Editing a nanobody against a bacterial virulence factor domain-containing protein

The target was a bacterial virulence factor domain-containing protein, possibly a single domain of it: MAHYQVLYWDDIPTQVKAWDEFDEAKVQLDPVFMERVDARAQKEGKIDSASYLGAFKWSDPQEREGEADDVADELKLELEAKYL

The starting nanobody, numbered sequentially along its chain: QVQLQESGGGLVAAGGSLRLSCAASGNISSIIFVGWYRQAPGKERELVASIVRGRYTYYADSVKGRFTISRDNAKNTVYLAMASLKPEDTAVYYCAAISLDDIVTGNPNLLDWSYWGQGTQVTVSS

This is the structural model for those sequences.
């Protein structure tokens, strides 16, 4: 059983963090997601450091069966499939 | 791990100019924020200027129009060009960086979750 959180910039996922009793894993999503963040930030005028960084937030923790590294990899693929 | 090395500080007369450099090394591919902070004797460390993803800049009101932050991607170096320096700009200047891998839930204070350099002294004589 692993716990996980997804780092969003507003509603755009960028990174997954997962952990269990023994390990923690972090994976970044495909670079296109940060490109989308930058494009949205420009369009919405969130172009100073405080506005840009302030839009990052972690989701509430959730649980999934599996080890931390497998769960992080699975979620990365799922989020990429959903949004690419 | 990210390591930061500041350089370019020194003694300069009021009205003069300096350029500070912050060279980054280590696992730098995920760095999204670089900021210059300063701390004068007896004062708290304050954010002076920052740049996010090499594009989005911020300046404190006290330095707008006089300081310019920029990034050289080829050298992994961020610069702070300081012009029209005043005695009030005298401080130790620190660079700090935040990596996407290291954005942490909890305390939102950037000082608590940044990588830091050791600082470079800037002294502006009247």

Nothing was measured in a laboratory; every structure and every outcome came from computational prediction.

The first candidate, I51H+Y56H+T105W, was predicted to weaken binding relative to the starting design, the initial incumbent. In CDR2, Y56 had lain against target D38, I47 and Y52 and hydrogen-bonded to the D38 backbone, while I51 only grazed target S49. T105 in CDR3 had rested on target W58. Histidine may have been too short to replace the tyrosine, but the candidate had no reliable pose in which to check this.

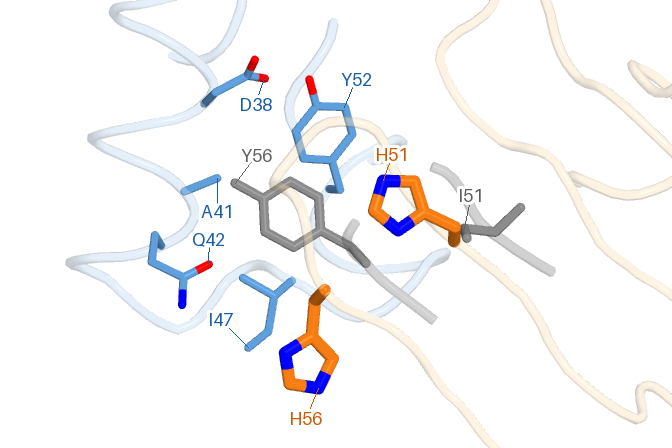
Y56H and I51H near target D38, I47 and Y52, with old side chains in gray, new ones in orange and target residues in blue. Throughout, dashed lines are the polar contacts of just the one model drawn; the text goes by what most predictions agree on, which may be fewer bonds.

I32F+T57Q+L110P was expected to hurt severely. I32 in CDR1 had packed against target F56, and L110 in CDR3 against target L53, whereas T57 in CDR2 had hardly reached the target. A bulky ring and a backbone-constraining proline could each have disturbed this hydrophobic fit, although the modelled complex was too uncertain to tell.

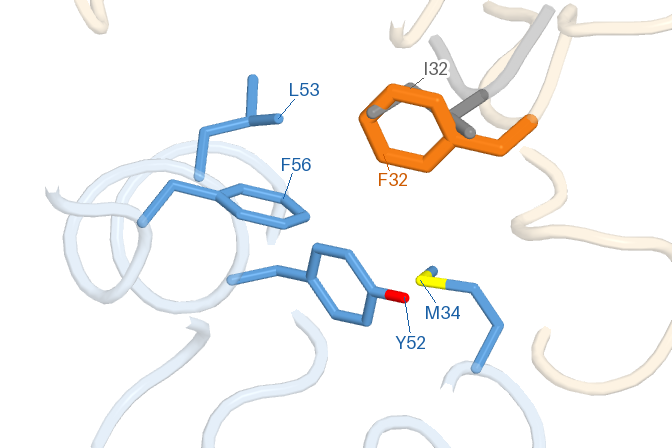
I32F with target Y52, L53 and F56.

S30T+I103T underperformed in silico. S30 in CDR1 had hydrogen-bonded to target Q28, and I103 in CDR3 had covered target L7 and F56 while its backbone bonded to target W58. No dependable pose emerged. Threonine preserved the hydroxyl at position 30, but at 103 it introduced one beside nonpolar groups, a plausible cost.

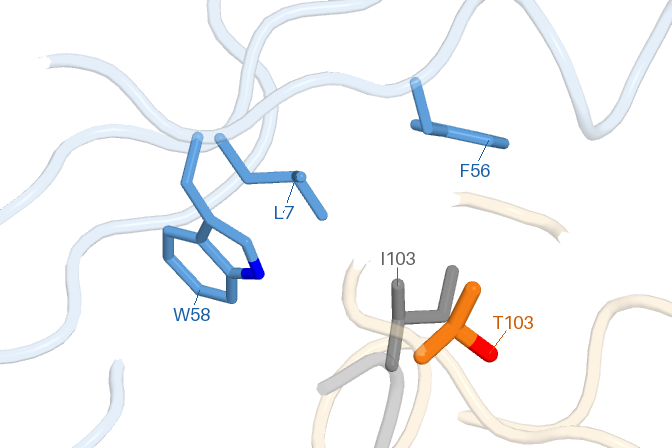
I103T with target L7, F56 and W58.

R53Q+I103V was predicted to impair binding greatly. R53 in CDR2 had stretched along target M34, D38 and Y52, forming a salt bridge with D38. Glutamine removed that charge, and valine shortened the side chain facing target L7 and F56. Without a credible structure, the loss could not be divided between the two edits.

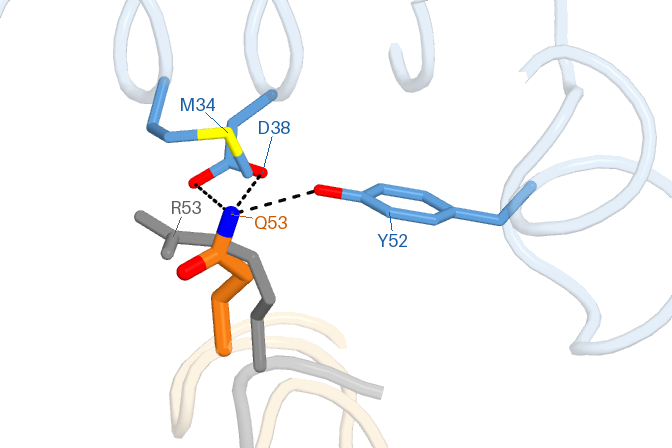
R53Q with target M34, D38 and Y52.

Y56L+T105P was expected to hurt. Leucine lacked the ring and hydroxyl that binder Y56 had presented to target D38, I47 and Y52, and proline restricted the CDR3 backbone beside target W58. Either might have mattered, but the new contacts could not be established.

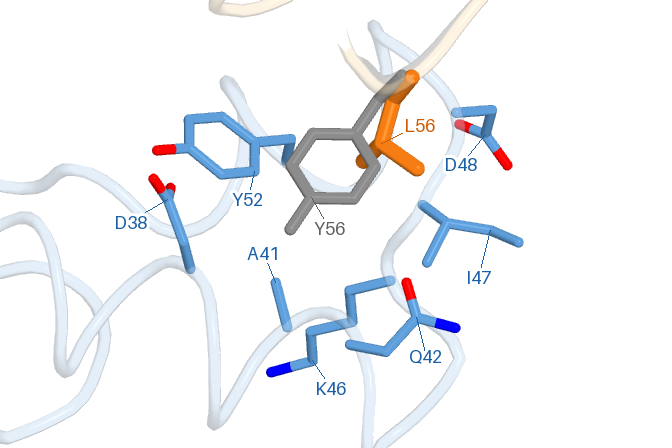
Y56L near target D38, I47 and Y52, with the variant laid onto the earlier design's pose.

S30Y+T57M also underperformed in silico and could not be placed with confidence. Tyrosine would hold its hydroxyl much farther out than serine, perhaps forfeiting the hydrogen bond to target Q28. Methionine replaced a threonine that had only brushed target I47 and D48.

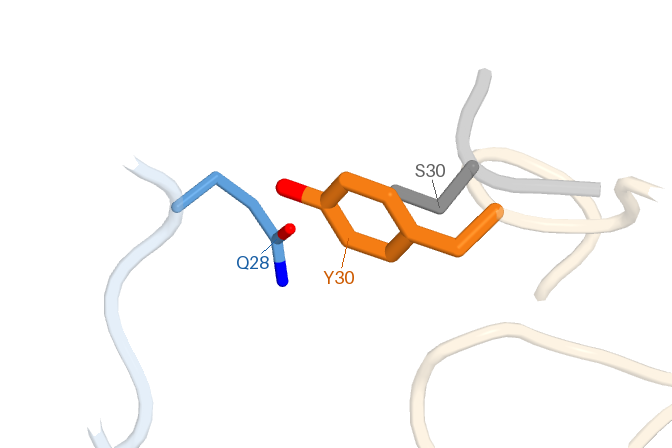
S30Y with target Q28.

For L100R+I103F+T105P, the prediction was much weaker binding. L100 in CDR3 had nestled against target L7, Q28 and F56, with its backbone bonded to target Q15. The edits brought a charge and a large ring to the L7 and F56 patch, and a proline beside target W58. This probably suited the patch poorly, though no trustworthy pose confirmed it.

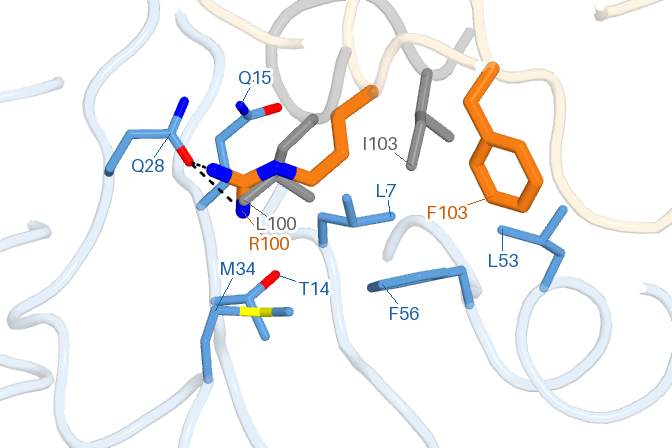
L100R and I103F with target L7, Q15, Q28 and F56.

F33L+S50G+D101N was predicted to impair binding. F33 in CDR1 had packed on target S49 and L53, S50 in CDR2 had hydrogen-bonded to that same serine, and D101 in CDR3 had bonded to target K26 and Q28. The candidate gave up a ring, a hydroxyl and a negative charge together, and its uncertain placement singled out none of them.

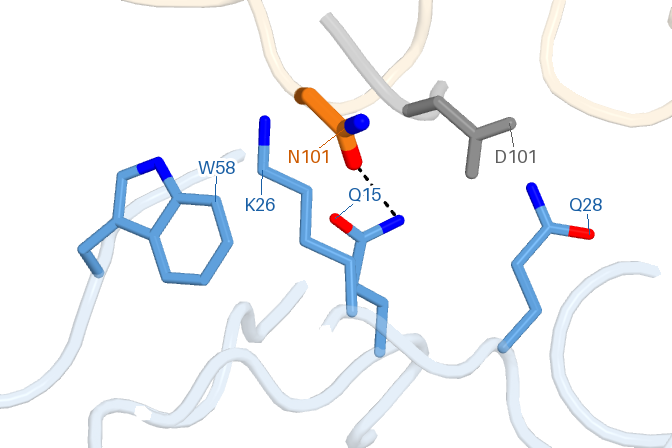
D101N with target Q15, K26 and Q28.

S50N+Y56R was expected to hurt badly, and its pose remained unresolved. Asparagine added bulk at the hydrogen bond to target S49. Arginine might have seemed a natural partner for target D38, but this third unsuccessful replacement of binder Y56 suggested that the tyrosine ring mattered, even though other edits had always accompanied it.

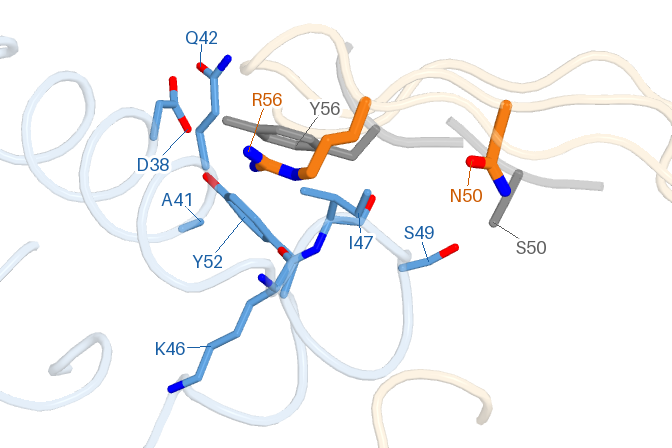
Y56R and S50N with target D38, I47, S49 and Y52.

V52I+Y58S was predicted to strengthen binding and became the incumbent. In CDR2, isoleucine packed on target S49 and Y52 as valine had, while serine gave up the tyrosine's faint touch on target S49. Elsewhere, binder S50 lost its hydrogen bond, and binder Y56 lost both its bond to the target D38 backbone and its packing on target Y52. The extra methyl group may have improved the fit, but the contacts did not explain the gain.

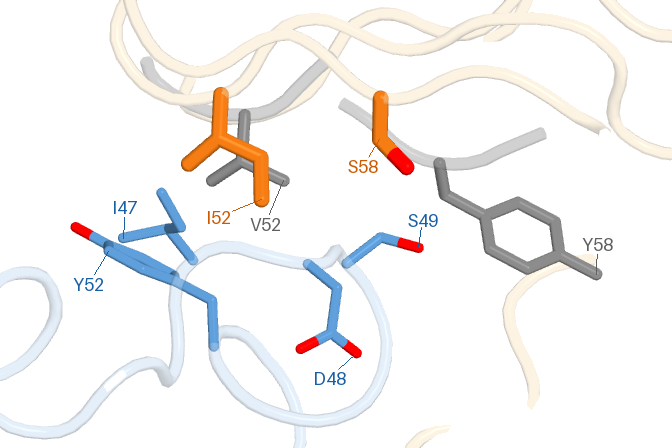
V52I and Y58S with target I47, S49 and Y52.

Against this new incumbent, R53N+G106A underperformed in silico by a wide margin. Asparagine could not reproduce the arginine's salt bridge to target D38 and was unlikely to reach as far along target M34. G106 in CDR3 had no lasting contact, although alanine could have altered the loop's shape. With no convincing pose, the cause stayed open.

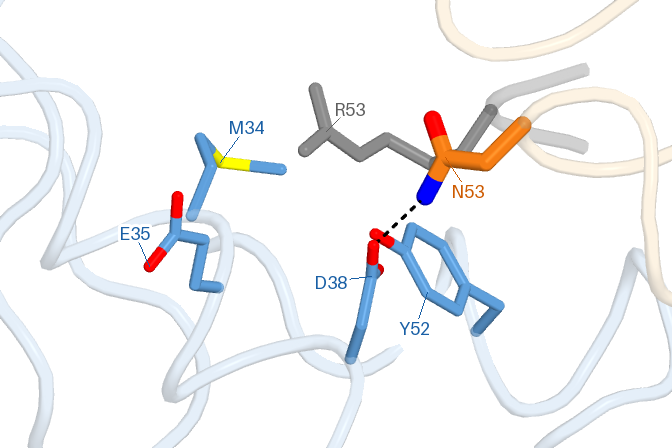
R53N with target M34, D38 and Y52.

I98L+I103V+T105G, all in CDR3, left predicted binding about the same and was not kept. L98 packed on target L53, which isoleucine had only skimmed. V103 retained target L7 and its backbone bond to target W58 but lost target F56, and position 105 stayed at the fringe of W58. Gain and loss may have cancelled. Valine was tolerable here, which cast suspicion on R53Q in the earlier pairing, albeit in a different background.

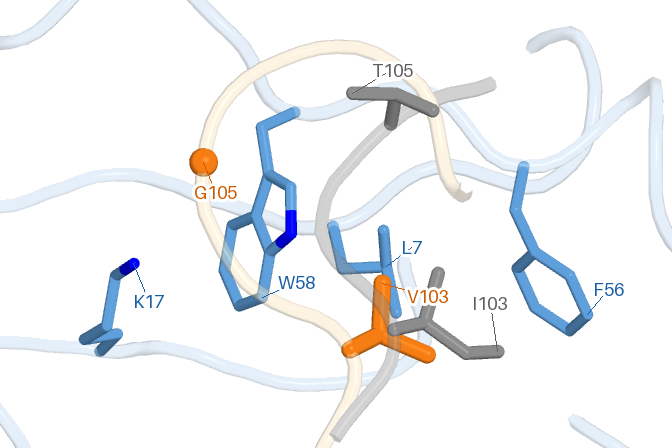
I103V and T105G with target L7, F56 and W58.

I32R+R55P was predicted to weaken binding sharply. I32 had by then been packing on target L53 and F56, and R55 in CDR2 had formed a salt bridge with target D38. The candidate, which had no reliable pose, put a charge at a hydrophobic contact and removed one beside an acid. Both were plausible liabilities.

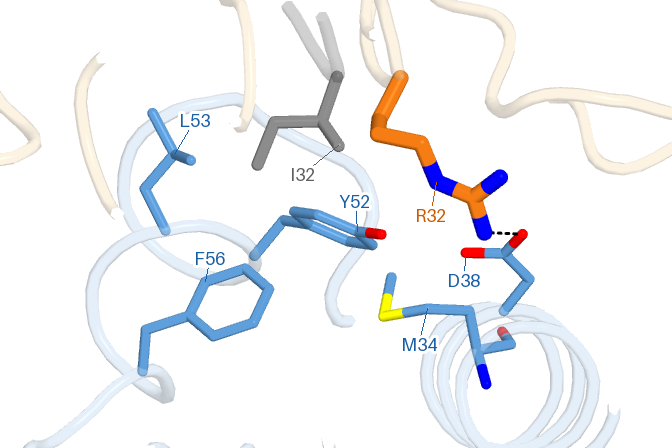
I32R with target Y52, L53 and F56.

L100G+G106N was expected to hurt. Glycine kept the backbone bond to target Q15 but surrendered the leucine's packing on target L7, Q28 and F56, and binder S30 lost its bond to target Q28. N106 newly packed on target K57 and bonded to the target W58 backbone. These additions apparently did not make up for the missing hydrophobic side chain.

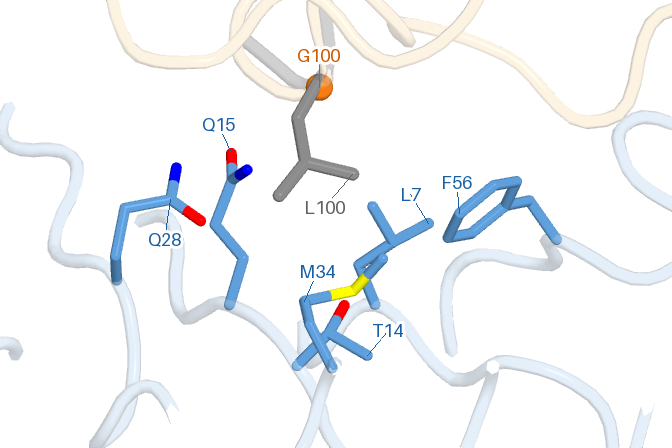
L100G with target L7, Q15, Q28 and F56.

R53S+R55K+N107P outperformed the incumbent in silico and replaced it. S53 traded the arginine's salt bridge and its contact with target M34 for a hydrogen bond to target D38 and packing on target Y52. K55 preserved the other salt bridge to D38, while position 107 in CDR3 made no steady contact before or after.

The neighbors shifted too. Binder Y56 regained its bond to the target D38 backbone and added one to target Q42, binder I32 exchanged target F56 for Y52, and binder L100 let go of target Q15 and Q28. A charge at position 53 was evidently dispensable. Serine may have allowed a fit that glutamine and asparagine did not, but no edit could be credited alone.

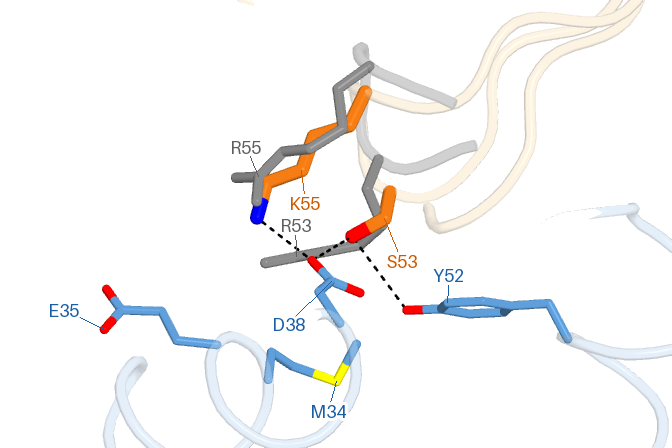
R53S and R55K with target M34, D38 and Y52.

D101L+G106N was predicted to impair binding severely. In the incumbent, D101 had hydrogen-bonded to target Q15 and formed a salt bridge with target K26; leucine offered only a backbone bond to K26. N106 engaged target K57 and W58, but binder K55 lost its salt bridge, and binder I32 and L100 changed partners. Losing both ionic pairs probably outweighed the new contacts.

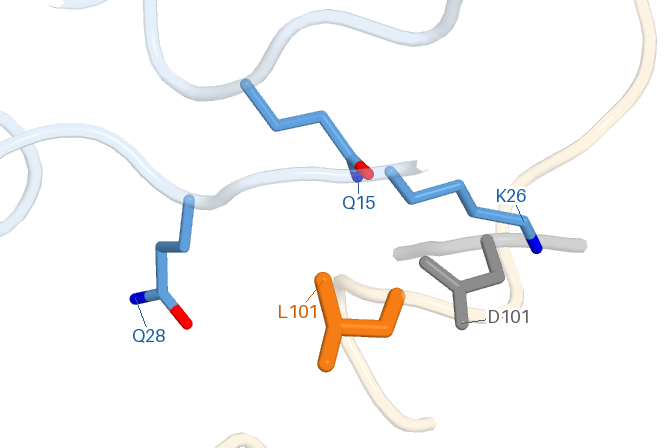
D101L with target Q15, K26 and Q28.

D101L+G106N+D112A likewise fell far below the incumbent in silico. It showed the same gains and losses as the previous candidate, including both broken salt bridges. Position 112 in CDR3 had no stable contact as aspartate or alanine, and removing its charge brought no rescue.

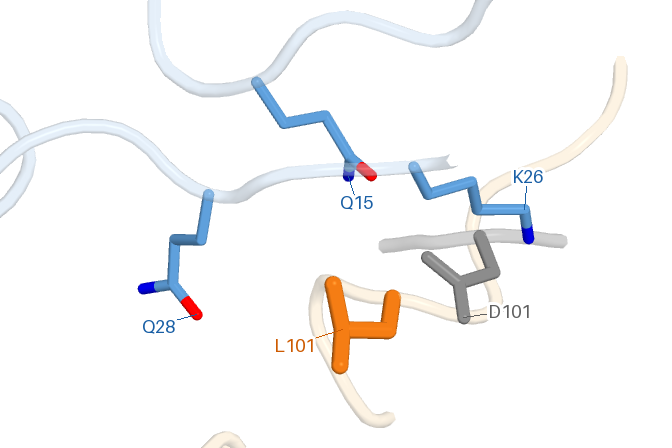
D101L, in the candidate that also carried D112A, with target Q15, K26 and Q28.

F33L+G106N was expected to hurt. Leucine still packed on target S49, as phenylalanine had. N106 packed on target K57 and W58 and bonded to the W58 backbone, but binder T105 lost that same bond and its contact with K57, and binder P108 moved from target A50 to F56. The asparagine seemed mainly to take over its neighbor's role, though F33L could also have contributed to the decline.

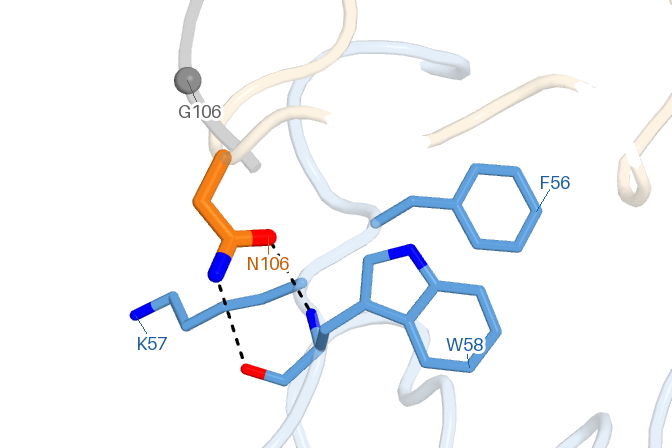
G106N with target F56, K57 and W58.

The best design overall carried V52I+R53S+R55K+Y58S+N107P. It far outperformed the starting nanobody in silico, with a moderately confident predicted interface.

Its sequence was: QVQLQESGGGLVAAGGSLRLSCAASGNISSIIFVGWYRQAPGKERELVASIISGKYTSYADSVKGRFTISRDNAKNTVYLAMASLKPEDTAVYYCAAISLDDIVTGPPNLLDWSYWGQGTQVTVSS

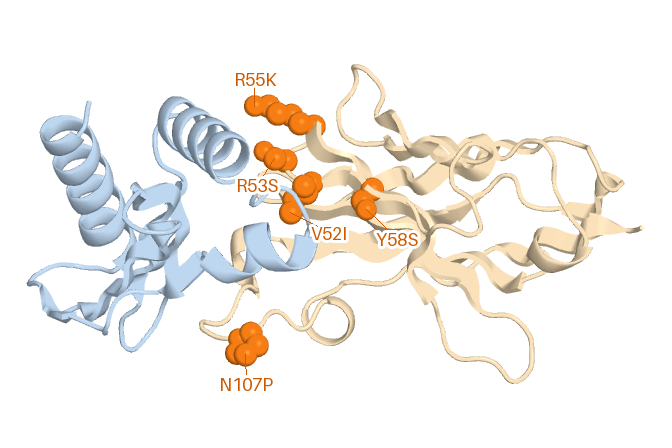
The final complex, with the target in pale blue, the binder in pale orange and side chains that differ from the start as orange spheres.

The predictions favored a hydrophobic center with polar contacts on either side, although most evidence came from combined edits. Aliphatic side chains at binder positions 100 and 103 covered target L7 and F56, and the backbone at 103 bonded to target W58. Binder I32, F33, I52, P108 and L110 supplied nonpolar packing along the target helix spanning S49 to G54.

On one side, target D38 was best served by a small hydrogen-bonding residue at binder position 53, a positive charge at 55 and a tyrosine at 56, which also reached target Q42 and I47. On the other, the predictions favored aspartate at binder position 101 for target K26 and Q15, serine at 30 for target Q28, and threonine at 105 beside target K57 and W58.

They disfavored candidates that put charges or larger rings at binder positions 32, 100 or 103, stripped the side chain from 100, neutralized 55 or 101, or replaced the tyrosine at 56. Amide side chains at binder positions 53 and 106 appeared only in candidates predicted to bind more weakly, even when asparagine at 106 made new contacts.